Mutating a minibinder against a Complex 1 LYR domain protein

A tyrosine with an arginine one helical turn away is the landmark of this site on the target, a Complex 1 LYR protein domain-containing protein from flowering plants (Mesangiospermae). The binder is a helical minibinder of 93 residues. All structures and effects here come from computation, and none was measured in an experiment.

Target sequence: MSGGATPSAAQILCLFRSLLRVAREFPDYNIREYTKRRTIDAFRQNCTLSDPSAISAAFSHGNSQLSLLQRQSLLYSLYAPQLLNVMELHSRL

Starting binder: SEETEKKKKLAKKIMIEALNKVLEKNPDLLSEEEVKEIKEQFKKAVDLALEVVSEIENGKDVDEAFEEAEKESDDPFMFFAAYHQILAILASN

Predicted complex (target, then binder):
């Protein structure tokens, strides 16, 4: 989708909803709130764009951010519980 | 101080070990190229988070230090998570 046609309003709203959905599923409060704020701020900032090239670039960037967030959500859910176990192993020294 | 630097090195070790454990336990989660990229990005996020801690200890404004590091980060969600986890680890010592 990067560098392609100008996204529709429906595509932009779907991206917005996807980012918020992934954010809401994070178990950590701080990450949920950070991600929500970052997403809302990005959409507010981009709402004023009128240049089709700028809109397309912002949409491509947003999809890249969604991919990063989805990856981090999966990794965090797996490694965050391990942090306590690893910390306990080192404290027994 | 030497004690503070030892705690930071331990926090980094704990973070890296937790990720490595997850990746070793889940060999089909990511391709070998993705694992290499994730390990590199995660190490960078942890190093950046520790730089922020050091800057704050040396008197830099908390918001300024965080925002500057956020702009440097290739993956802001990974950085944010690493920063808060490192703070939690350092506080538990």
């Amino acid at each position: 989708m990067s560098g392609g046609a100008t996204p529709s309003a429906a595509q932009i709203l779907c991206l917005f909803r996807s980012l918020l959905r992934v954010a809401r599923e994070f178990p950590d409060y701080n990450i949920r709130e950070y991600t929500k704020r970052r997403t809302i701020d990005a959409f507010r900032q981009n709402c004023t764009l009128s240049d089709p090239s700028a809109i397309s670039a912002a949409f491509s960037h947003g999809n890249s951010q969604l991919s990063l967030l989805q990856r981090q959500s999966l990794l965090y859910s797996l490694y965050a519980p391990q942090l306590l176990n690893v910390m306990e192993l080192h404290s027994r020294l | 101080s030497e004690e503070t630097e030892k705690k930071k090195k331990l926090a980094k070790k704990i973070m890296i070990e937790a990720l490595n454990k997850v990746l070793e336990k889940n060999p089909d989660l990511l391709s070998e190229e993705e694992v290499k990229e994730i390990k590199e990005q995660f190490k960078k996020a942890v190093d950046l988070a520790l730089e922020v801690v050091s800057e704050i200890e040396n008197g830099k404004d908390v918001d300024e230090a965080f925002e500057e590091a956020e702009k440097e980060s290739d993956d802001p969600f990974m950085f944010f998570a690493a920063y808060h986890q490192i703070l939690a680890i350092l506080a538990s010592n």

Mutations are always in the binder, and each mutant is compared with the parent sequence, the best design up to that point.

Mutant 1. F80A removes a helix 4 ring that lies against target N30, I31 and Y34. The mutant ranks higher and becomes the parent sequence. A80 touches only target Y34, so the ring may have been crowding this patch despite its wider contacts.

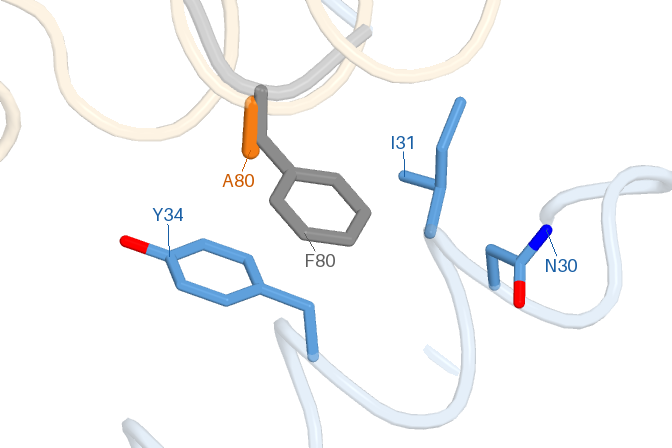
F80A beside target N30, I31 and Y34, with the old side chain gray, the new one orange and target residues blue. Dashes in these pictures mark polar contacts in a single prediction; the description keeps to bonds found in a majority of the models.

Mutant 2. M15L alters a helix 1 residue resting on target L83, and L30F a loop residue with no stable target contact. Together they are predicted to boost binding, and both are kept. L15 stays on target L83, while F30 reaches target R71 and L75. Binder A18 leaves target Q82, and binder Q41 loses its hydrogen bond to target R71. The added aromatic packing could explain the gain, but neither mutation is tested alone.

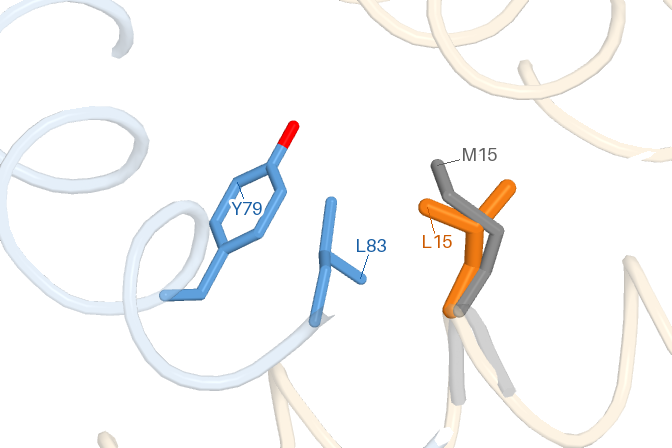
M15L with target Y79 and L83.

Mutant 3. E17D shortens a helix 1 residue that touches target V86 and hydrogen-bonds to target H90, while M78V changes a helix 4 contact with target Q72. The pair ranks far lower and is discarded. V78 still meets target Q72, but D17 has no steady partner. Among other shifts, helix 1 gains contact with target Y79, and binder D75 loses its salt bridge to target R71. Aspartate may be too short to reach, though valine, a poor helix former, could also contribute.

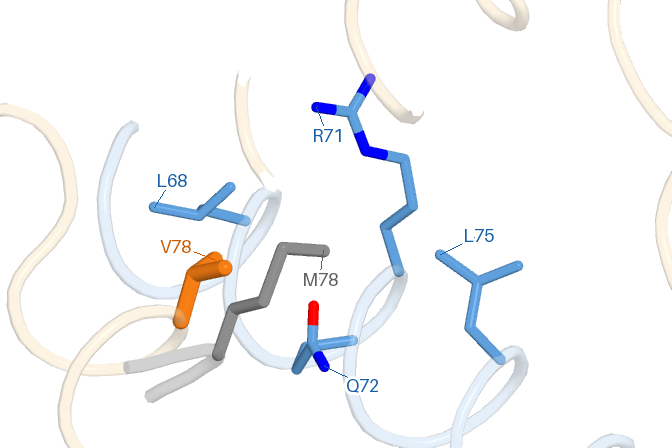
M78V among target L68, R71, Q72 and L75.

Mutant 4. L29I changes a loop contact with target L74, and F77L replaces a helix 4 ring touching target Y34, T35, R38, Q65, L68, L69 and Q72. This mutant ranks higher, and both mutations carry forward. I29 keeps its partner, while L77 sits against target F26, I31, T35, Q72 and Y76. Target Y79 gains a backbone hydrogen bond with binder L15 and packing from binder A18, while some contacts with target L68 and R71 disappear. Leucine may let the binder seat differently, although its effect cannot be separated from that of I29.

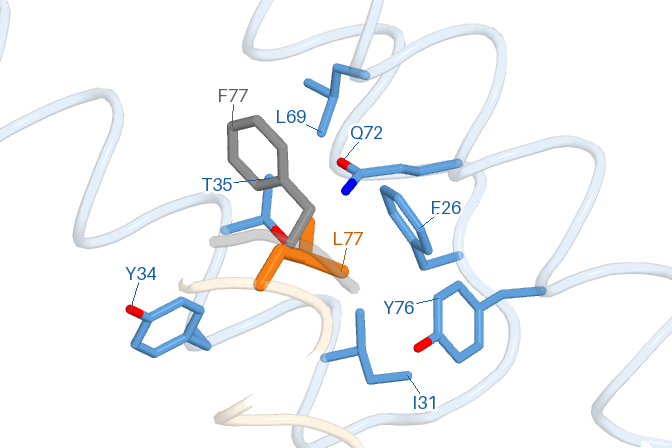
F77L amid target F26, I31, Y34, T35, L69, Q72 and Y76.

Mutant 5. K25L replaces a helix 1 lysine that grazes target Q82, and E37F a helix 2 glutamate salt-bridged to target R71. The ranking is essentially unchanged, so the parent sequence stays. L25 also just brushes target Q82, and F37 finds no lasting contact. That salt bridge appears dispensable.

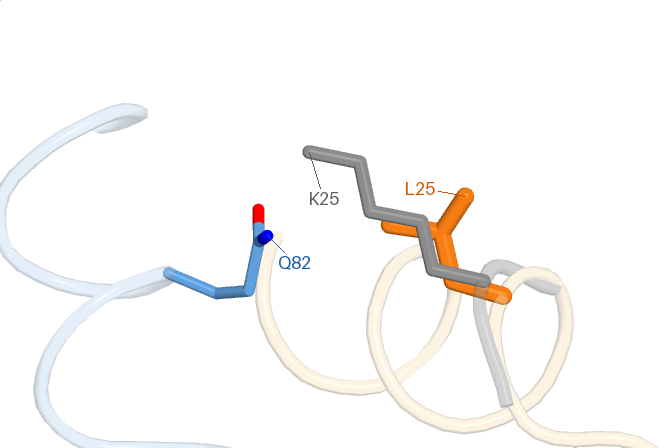
K25L next to target Q82.

Mutant 6. F30D replaces the loop ring, now lying on target L75 and L78, and H84Q changes a helix 4 contact with target N30. The result ranks far lower and is dropped. No reliable bound arrangement emerges. A charge beside the target's leucines is plausibly costly, but H84Q may share the blame.

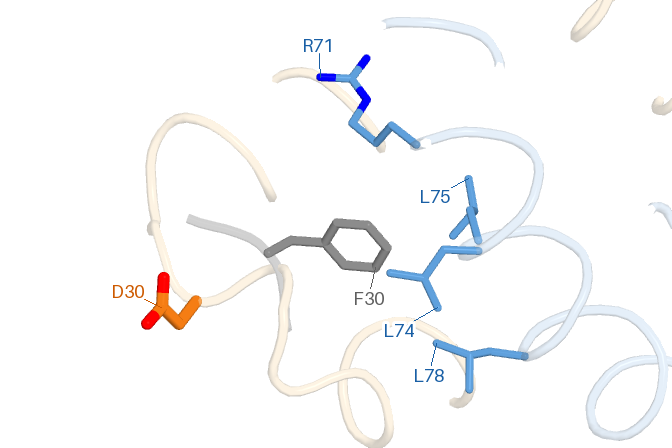
F30D, overlaid on the parent sequence's pose, with target R71, L74, L75 and L78.

Mutant 7. I14L and L19M both lie in helix 1, where I14 touches target V86, M87 and H90, and L19 touches target Y79. Predicted binding holds level, and neither is kept. L14 loses target M87, M19 adds target L75, and binder K21 leaves target V86. Similar hydrophobic side chains seem tolerated, unless opposing effects cancel.

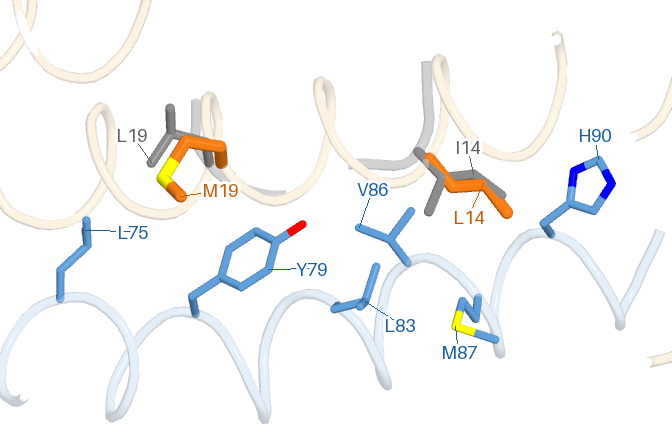
I14L and L19M with target L75, Y79, L83, V86, M87 and H90.

Mutant 8. K25Q changes the lysine that skims target Q82, and I29K the loop residue on target L74. The mutant ranks about even with the parent sequence, which is retained. Q25 hydrogen-bonds to target Q82, and K29 still lies against target L74. The new bond brings no evident gain, perhaps because water competes for it.

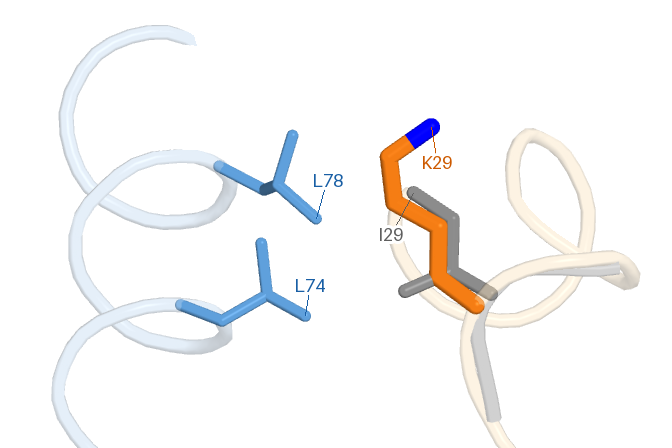
I29K near target L74 and L78.

Mutant 9. E70R reverses the charge of a helix 3 glutamate that rests against target Y34, hydrogen-bonds to it and forms a salt bridge with target R38. It is predicted to diminish binding sharply and is rejected. The binder can no longer be placed with confidence, and repulsion from target R38 is a likely cause.

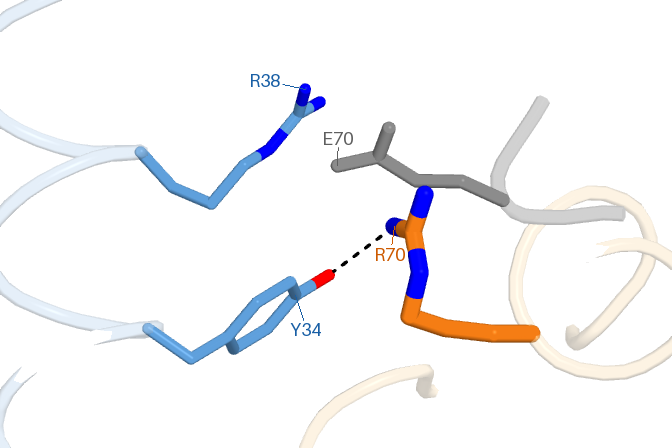
E70R with target Y34 and R38.

Mutant 10. E70M puts a nonpolar chain in place of the same partner of target Y34 and R38. It ranks far lower, so E70 stays. M70 touches target Y34 but makes neither the hydrogen bond nor the salt bridge, and nearby binder A80 loses target Y34. Packing alone apparently cannot replace the carboxylate.

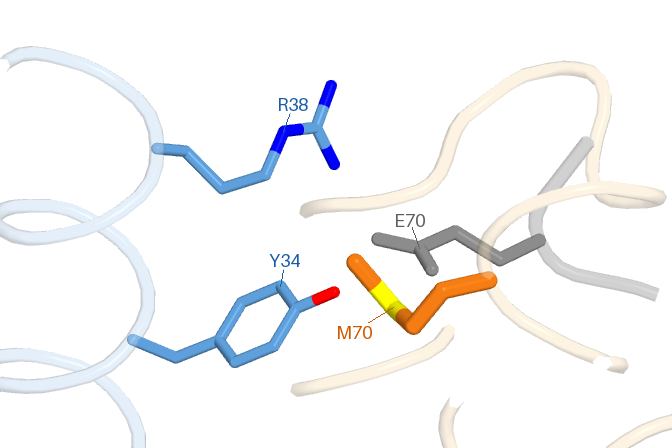
E70M beside target Y34 and R38.

Mutant 11. E70D shortens the acid facing target Y34 and R38 by one carbon. The mutant ranks lower and is not kept, though the drop is smaller than with arginine or methionine. D70 preserves the packing, hydrogen bond and salt bridge, so the contacts do not explain the loss. Glutamate's reach may give better geometry.

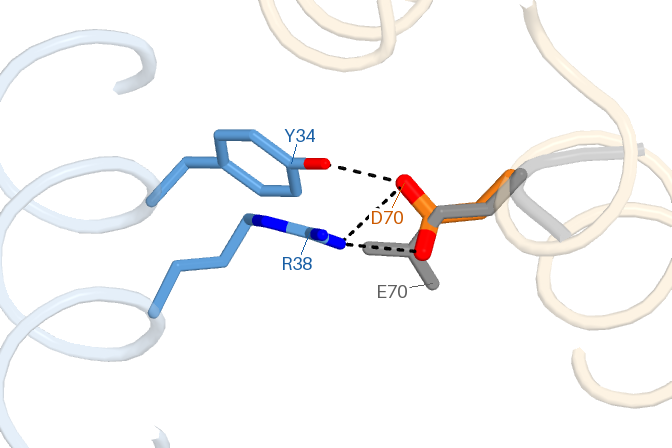
E70D alongside target Y34 and R38.

Mutant 12. L19K puts a charge on the residue touching target Y79, and E70Q neutralizes the partner of target Y34 and R38. Predicted binding is greatly diminished, and the pair is set aside. There is no trustworthy model of the complex. Lost hydrophobic packing, a lost salt bridge or both could be responsible.

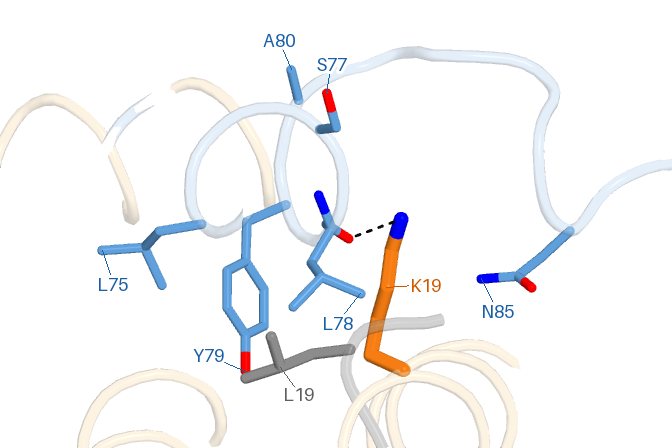
L19K with target L75, S77, L78, Y79, A80 and N85.

Mutant 13. L19N swaps the leucine on target Y79 for a small amide. This ranks far lower, and L19 remains. N19 still touches target Y79, but the hydrogen bonds from binder L15 to that tyrosine and from binder D75 to target Q72 vanish. Binder A18 also leaves target V86. A hydrophobic, helix-favoring residue here probably helps hold helix 1 in place.

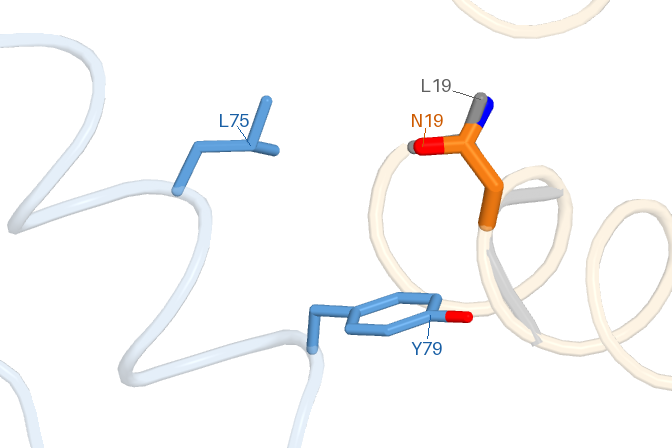
L19N near target L75 and Y79.

Mutant 14. P76F enlarges a helix 4 residue that only brushes target Y34 and R38. The mutation is predicted to diminish binding strongly and is dropped. With no dependable pose, contacts offer no explanation. Proline may define the start of the helix, or the ring may not fit.

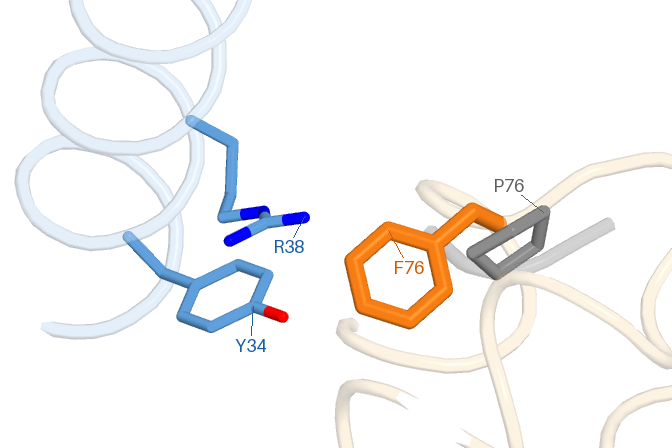
P76F with target Y34 and R38.

Mutant 15. K21L changes a helix 1 contact with target Q82 and V86, and L77N replaces the leucine among target F26, I31, T35, Q72 and Y76. The combination ranks far lower and is not adopted. Its binding mode is uncertain. An amide in that largely hydrophobic pocket is a likely cost, though K21L may matter too.

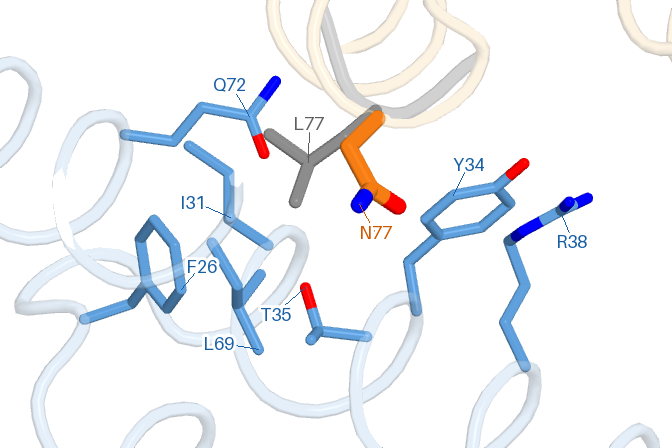
L77N, overlaid on the parent sequence's pose, with target F26, I31, Y34, T35, R38, L69 and Q72.

Mutant 16. L10Y and L19F put rings on helix 1 in place of leucines touching target H90 and Y79, respectively. The mutant ranks far lower, leaving the parent sequence in place. Both contacts persist and F19 adds target L75, but binder L15 loses its hydrogen bond and binder A18 leaves target Y79 and V86. Extra bulk at either position may displace helix 1, outweighing new contacts from helix 4.

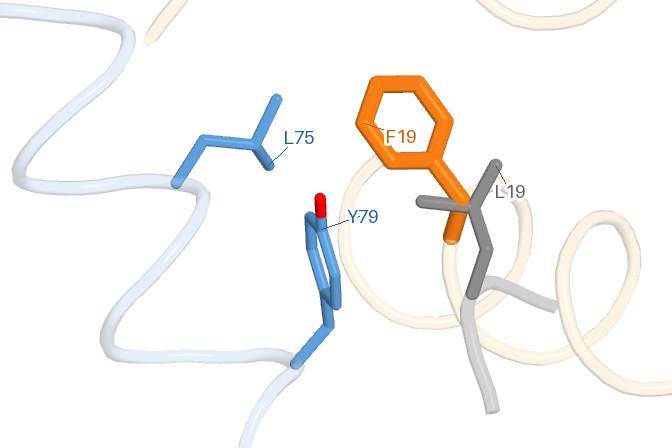
L19F beside target L75 and Y79.

The best design is mutant 4, carrying M15L, L29I, L30F, F77L and F80A. It ranks far higher than the start, and its interface is predicted with confidence.

Final binder: SEETEKKKKLAKKILIEALNKVLEKNPDIFSEEEVKEIKEQFKKAVDLALEVVSEIENGKDVDEAFEEAEKESDDPLMFAAAYHQILAILASN

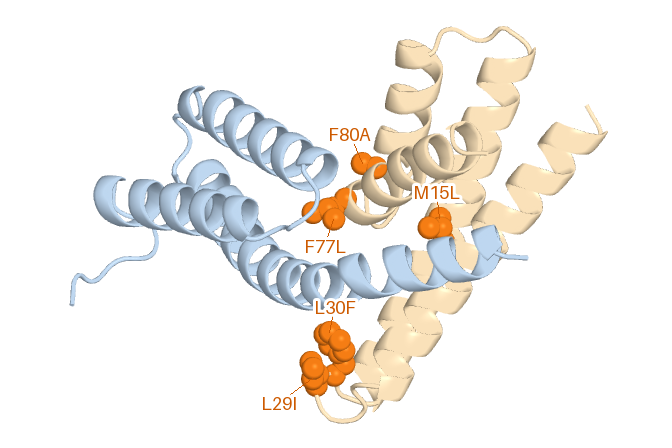
The final complex, with the target pale blue, the binder pale orange and side chains that differ from the start as orange spheres.

Around target Y34 and R38, the predictions favor a binder with glutamate at 70, proline at 76 and a small side chain at 80. Against target Y79, they favor a medium-sized, nonaromatic hydrophobic residue at 19. Paired mutations suggest, less firmly, leucine at 77 for the pocket by target F26 and I31, phenylalanine at 30 on target L75 and L78, and glutamate at 17 to reach target H90. Aliphatic residues at 14 and 15 cover target L83, V86 and M87, while binder positions 25, 29 and 37 appear tolerant.

The predictions disfavor removing or shortening the acid at 70, an amide at 19 and a ring at 76 or 80. Polar residues at 30 or 77 and added bulk along helix 1 are probably best avoided too.